# Side-chain replacements in a minibinder against bacterial glutaredoxin

The target was a bacterial glutaredoxin: MADVKIYVTEYCGYCKMAERLLTELNIAYEEIDVTHDVEQRKALVEITGKRTVPQIFIRDEPIGGYTDLKALQDSGKLAELFPS

The starting minibinder was: MSKSKRRRMYRKLERKLKEVMEKEKSYEAFMMAAHKVIEEFAEELEDDFELLDEAPKKVQKEFVRLKLQ

Here is the predicted structure of the unmutated complex.
């Protein structure tokens, strides 16, 4: 069961970078495409305060977008959240 | 958002991204710095998700054209 949800749009470069990082680390994720769902995008802004994609949740906690995910990897914290 | 405000905001974004390109020579460093600029720009866009989604694509294409060709 996936502990990671990533909200994306079609043709989103940062979204693909985030998904590649998760895949390279063997971390399963659920992709939620909001390209044509303006209401869900507005709801995400209300929850996270961010308007950009990707928007990434780990175990229902918003952690931000690609640069936030990369920072977690670079600090070693992502490995702590998903020990193998 | 009005067409004139949209053009002004796009030109502001373009100027800031060119400044990043002058400072960040590697692709990864550019992408990290550009992401921050885009997030700041997004706060000004009033839920114009179409413009928000298109702006990074246009600048990313320009980065490739100017730096990698």

All structures and outcomes here were computed, so each change in binding is a prediction rather than a measurement.

## Helix 2, helix 3 and the loop between them

Trial 1 made the replacement M32A in helix 2 of the binder, where the methionine lay against target residues Y66, T67 and K70. Computed binding went down, and the starting design remained the running best. The variant could not be placed reliably on the target, so its contacts were unknown. Alanine was probably too short to cover a surface that a long, flexible methionine could follow.

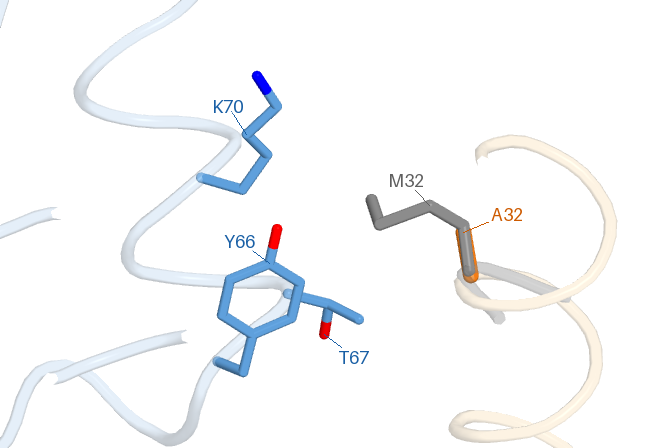
M32A near target Y66, T67 and K70, overlaid on the earlier pose, with the old side chain in gray, the new one in orange and target residues in blue. Throughout, dashed lines are the polar contacts of just the one model drawn; a bond that most other predictions lack is treated as absent in the text.

Trial 2 reversed a charge in helix 3 with K57E, at a lysine that rested against target Y11. The variant ranked lower than the running best and had no dependable binding pose. Lysine can lay its hydrocarbon stem along an aromatic ring, and in this version of the binder glutamate may have given up that contact without securing another.

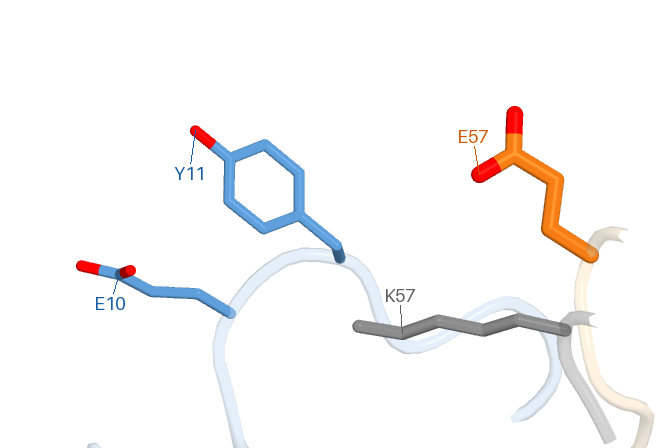
K57E superimposed on the earlier pose, beside target E10 and Y11.

In trial 3, D47N altered a loop aspartate that formed a salt bridge with target R51. Predicted binding was weaker, and the arrangement of the complex became uncertain. Asparagine is about the size of aspartate but neutral, which suggested that the charge was useful in the starting design.

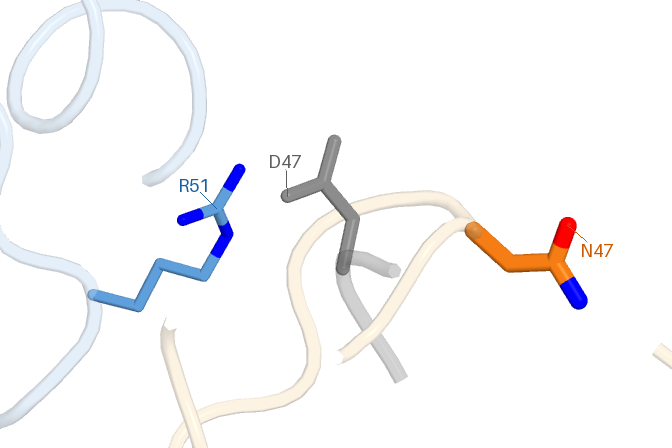
D47N and target R51, with the variant laid onto the earlier pose.

Trial 4 applied the same chemistry to helix 3 with D53N, where the aspartate was paired with target R41. This variant was inferior by the score, and no trustworthy pose emerged. An amide can still hydrogen-bond to arginine but cannot form a salt bridge, so the lost attraction between charges was the likely cost.

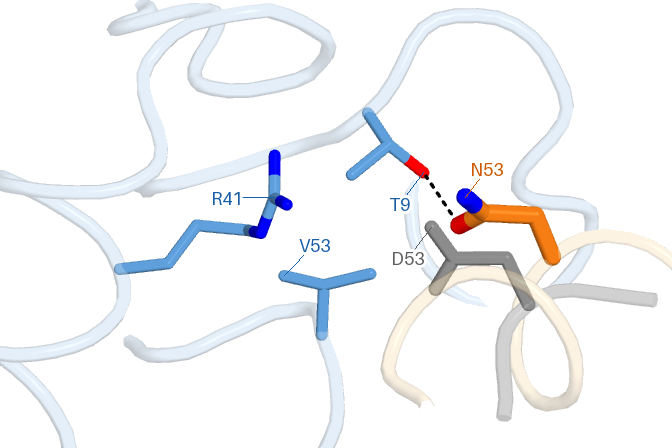
D53N with target T9, R41 and V53.

Next door, trial 5 introduced L52Y at a leucine that leaned on target R51. It ranked lower, and its position on the target was unresolved. Tyrosine is larger than leucine and ends in a polar hydroxyl, either of which may have been hard to accommodate there.

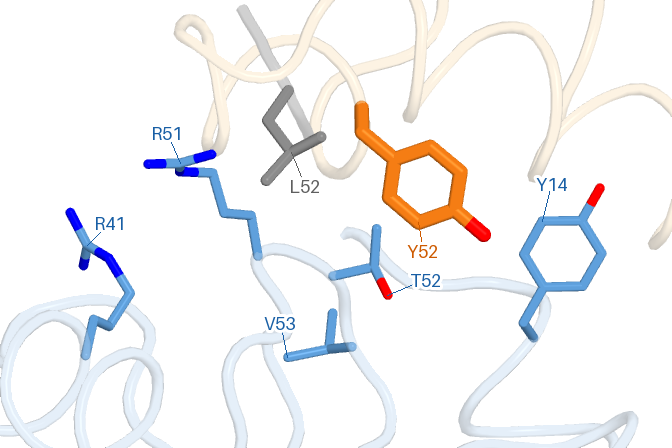
L52Y among target Y14, R41, R51, T52 and V53.

## Along helix 2 and into the loop

Trial 6 tested E43N, at a helix 2 glutamate that only grazed target R51. Computed binding fell, and the model did not settle on a pose. So faint a contact explained little, although a loss of longer-range attraction or asparagine's lower tendency to form helices could have contributed.

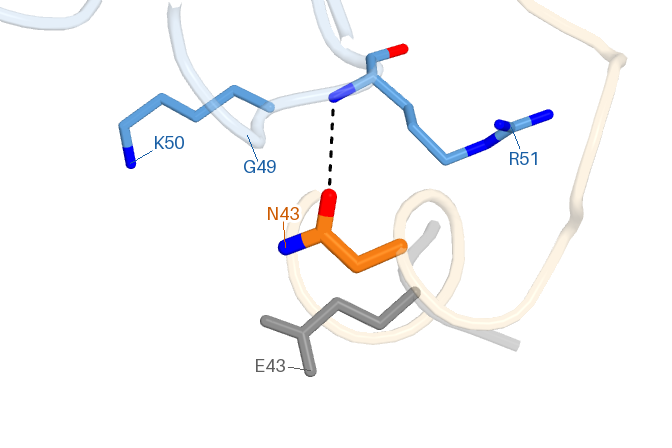
E43N near target G49, K50 and R51.

In trial 7, E39L removed a binder glutamate that sat close to another negative charge, target D68. Predicted binding weakened, leaving the starting design as the running best, and the variant had no convincing placement. Any relief from repulsion was apparently outweighed, perhaps because a hydrophobic leucine suited these polar surroundings poorly.

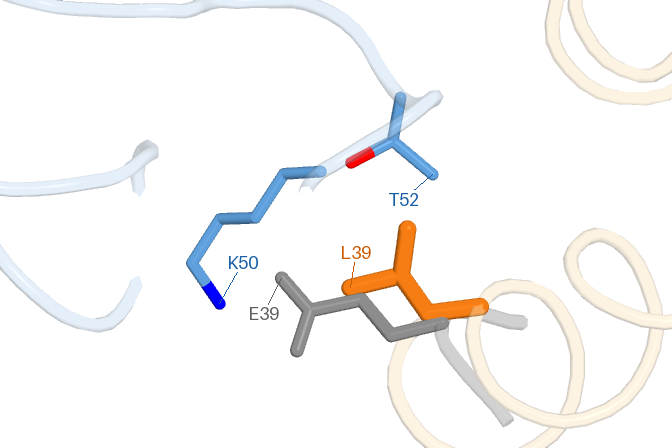
E39L overlaid on the earlier pose, with target K50 and T52.

Trial 8 made the replacement H35N. The histidine lay against target Y14 and T67, and its backbone formed a hydrogen bond to Y14. The variant was superior by the score and became the running best. Binder N35 kept those contacts and added a hydrogen bond to target T67. Its compact amide, able both to donate and to accept hydrogen bonds, probably met the threonine at a better distance or angle than the histidine ring had.

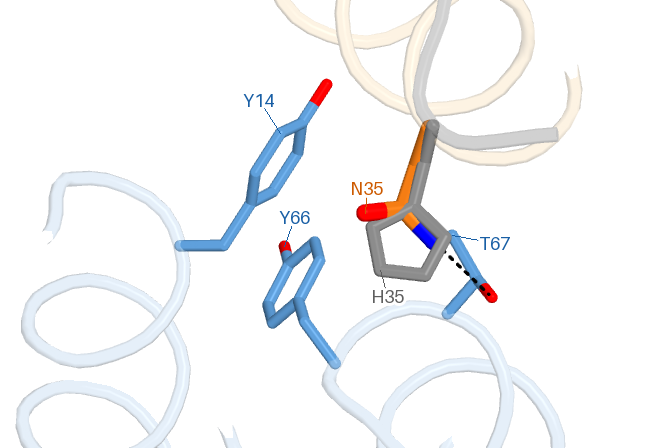
H35N with target Y14, Y66 and T67.

With H35N carried forward, trial 9 added Y27F at a helix 2 tyrosine that just brushed target M17. Predicted binding was far weaker, and no reliable complex was obtained. The replacement removed only a hydroxyl group, and the light contact with the target did not account for so large an effect.

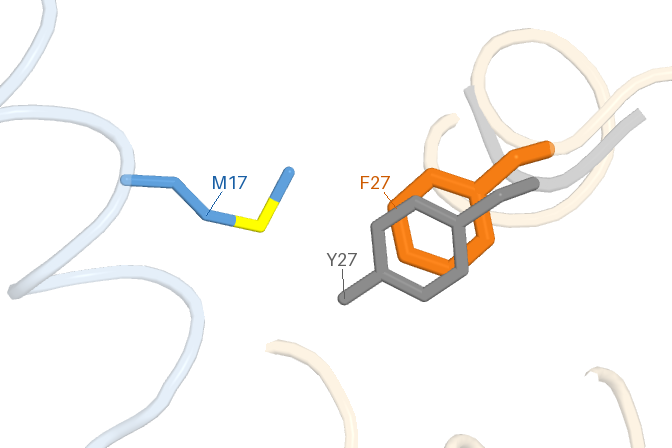
Y27F beside target M17, superimposed on the earlier pose.

Trial 10 tried M32A in the design containing N35, where the methionine still covered target Y66, T67 and K70. Computed binding went down sharply, and the pose was again in doubt. Losses in two backgrounds strengthened the inference that this patch needed more nonpolar bulk than alanine could supply.

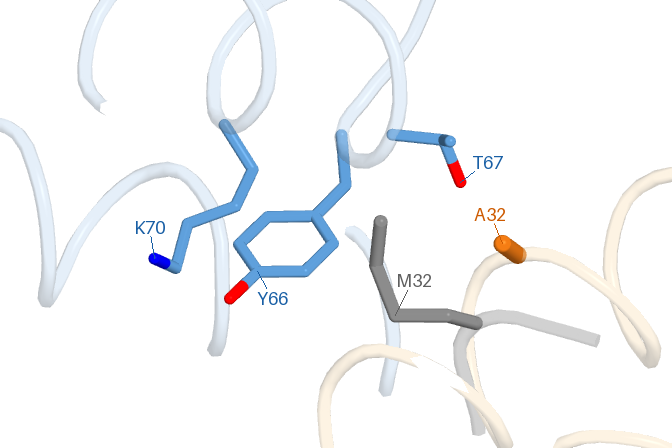
M32A facing target Y66, T67 and K70.

Trial 11 shortened a loop residue with E46D. In the running best, this glutamate made a hydrogen bond through its backbone to target R51. The variant ranked lower and could not be positioned with confidence. Because aspartate kept both the charge and the backbone atoms, the cause may have been its shorter reach or a change in the loop's preferred shape.

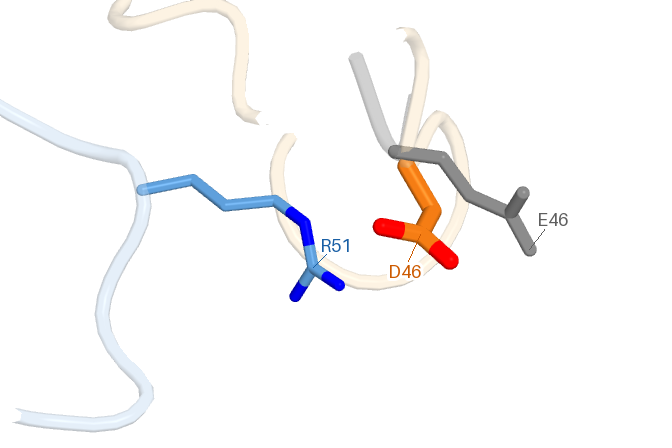
E46D laid onto the earlier pose, next to target R51.

In trial 12, L45A trimmed a leucine at the end of helix 2 that had no consistent contact with the target. Computed binding went up, and L45A joined H35N in the running best. The alanine made no lasting contact either, so the interface offered no direct explanation. A smaller side chain might have changed how the helix and the adjoining loop settled.

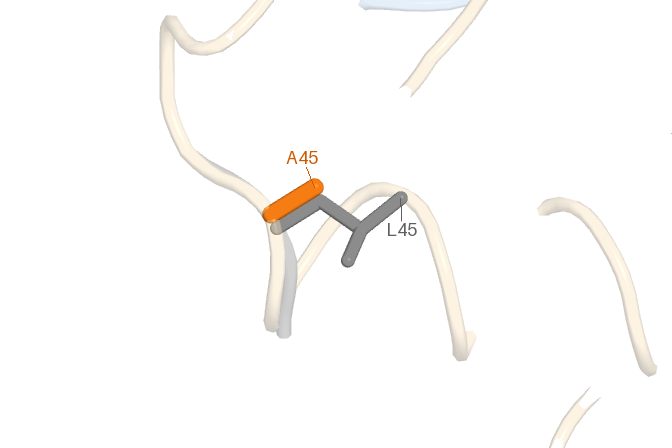
L45A, with no target residue close enough to be drawn.

## Helix 3 and the framework around the interface

Trial 13 introduced K57E into the design carrying H35N/L45A, where the lysine lay against target Y11. Predicted binding was far stronger, and this variant became the running best. Binder E57 nestled against target C12 and formed a hydrogen bond to the backbone of target G13. Elsewhere, binder L52 gained contact with target T52, while the salt bridge between binder D47 and target R51 disappeared.

Target G13 lay at the start of a helix, where exposed backbone NH groups often welcome a carboxylate, and this probably favored glutamate. Yet the same replacement had ranked lower in trial 2. H35N, L45A or both had apparently made the new arrangement accessible, though the trials did not separate their roles. A replacement rejected in one background can therefore be worth testing in another.

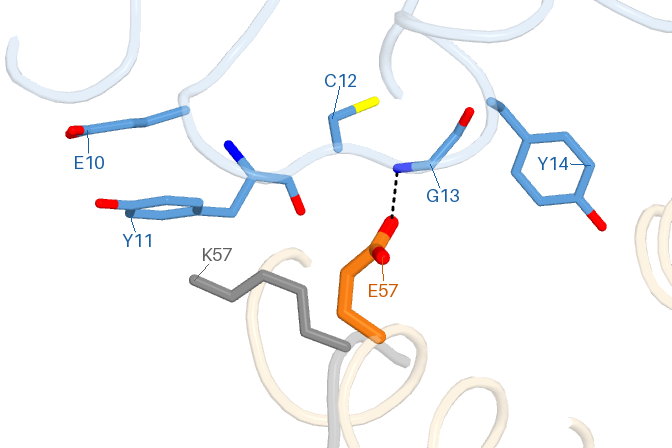
K57E alongside target E10, Y11, C12, G13 and Y14.

Trial 14 made the replacement Y10F in helix 1 of the binder, at a tyrosine with no sustained target contact. The variant was far inferior to the running best by the score. Binder F10 had no such contact either, but E57 lost its hold on target C12 and G13, binder L52 left target T52, and binder D47 regained its salt bridge with target R51. These changes reversed those of trial 13, suggesting that the tyrosine hydroxyl helped maintain the binder shape that the newer contacts required.

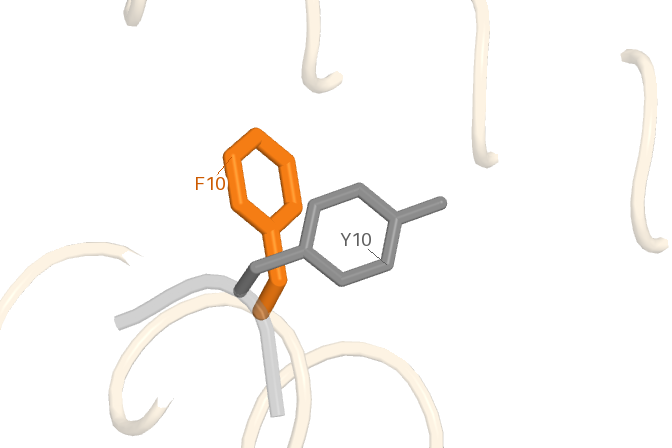
Y10F in the binder, with no target residue near enough to show.

In trial 15, E43D shortened a helix 2 glutamate that by then had no regular contact with the target. It ranked far lower, with no well-defined pose. Since the charge was preserved here and removed in trial 6, charge alone could not explain both results. Aspartate and asparagine are both shorter than glutamate and less favorable in helices, so a less stable helix 2 was a plausible common cause.

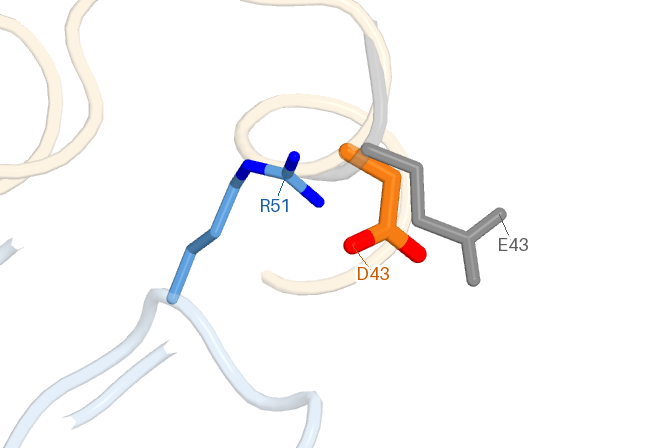
E43D and target R51, with the variant overlaid on the earlier pose.

Trial 16 tested M9V in helix 1, where the methionine made no persistent contact with the target. Computed binding dropped steeply, and the running best was unchanged. The valine did not engage the target steadily either, but contacts shifted elsewhere. Binder D47 and F49 gained contact with target K42 and R51, respectively, while binder M32, L52 and E57 lost their respective packing against target K70, T52 and C12. Valine is short and branched near the backbone, and it may have disturbed the way the helices fitted together.

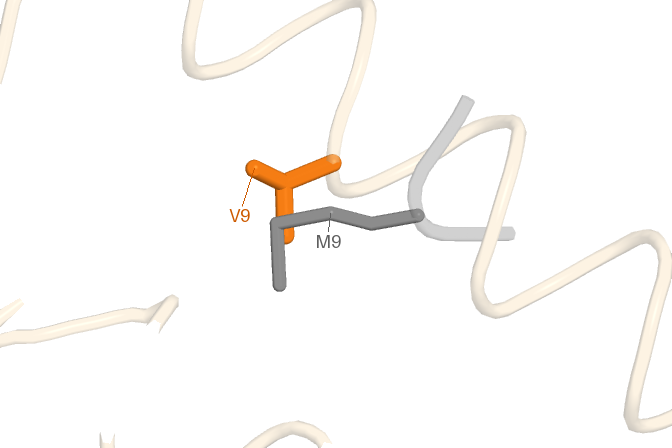
M9V, with no target residue within drawing distance.

## The interface as a whole

The best design overall was H35N/L45A/K57E, which ranked far higher than the start and had a confidently predicted interface. Its sequence was: MSKSKRRRMYRKLERKLKEVMEKEKSYEAFMMAANKVIEEFAEEAEDDFELLDEAPEKVQKEFVRLKLQ

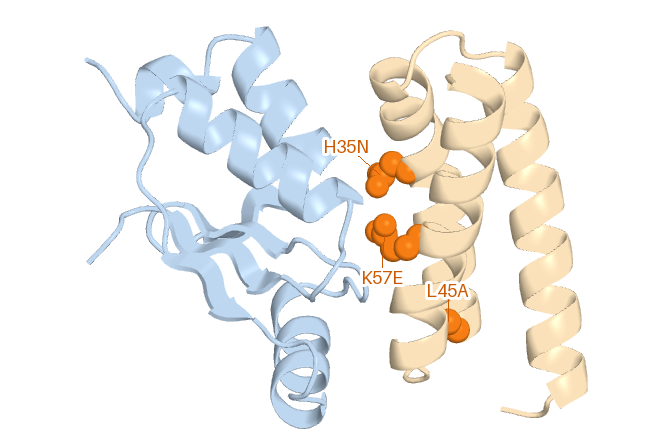
The whole final complex, with the target in pale blue, the binder in pale orange and the side chains of H35N/L45A/K57E as orange spheres.

On helix 2, the predictions favored long nonpolar side chains beside a compact polar one. Binder M32 covered target Y66, T67 and K70, while N35 lay against target Y14 and hydrogen-bonded to T67. Binder Y27, which ranked well above phenylalanine, rested on target M17. Around the loop and helix 3, the predictions favored E46, whose backbone bonded to target R51, a leucine at 52 against target R51 and T52, and an acid at 53 paired with target R41. Glutamate at 57, reaching target C12 and the G13 backbone, was favored once N35 and A45 were present.

Other binder positions contributed contacts but were never varied, so their preferences remained untested. M31 lay across target G13, Y14 and M17, and F49 sat against target V38, R41, K42 and V45. Binder E28 and Q60 formed hydrogen bonds to target Y66 and Y14, respectively.

In the backgrounds tested, the predictions argued against shrinking binder M32 to alanine, enlarging L52 to tyrosine, making the neutralizing replacements E39L, D47N or D53N, and shortening E43 or E46. Away from the contact surface, they favored alanine at 45 and keeping M9 and Y10, probably because that framework held the contacting side chains where the target could meet them.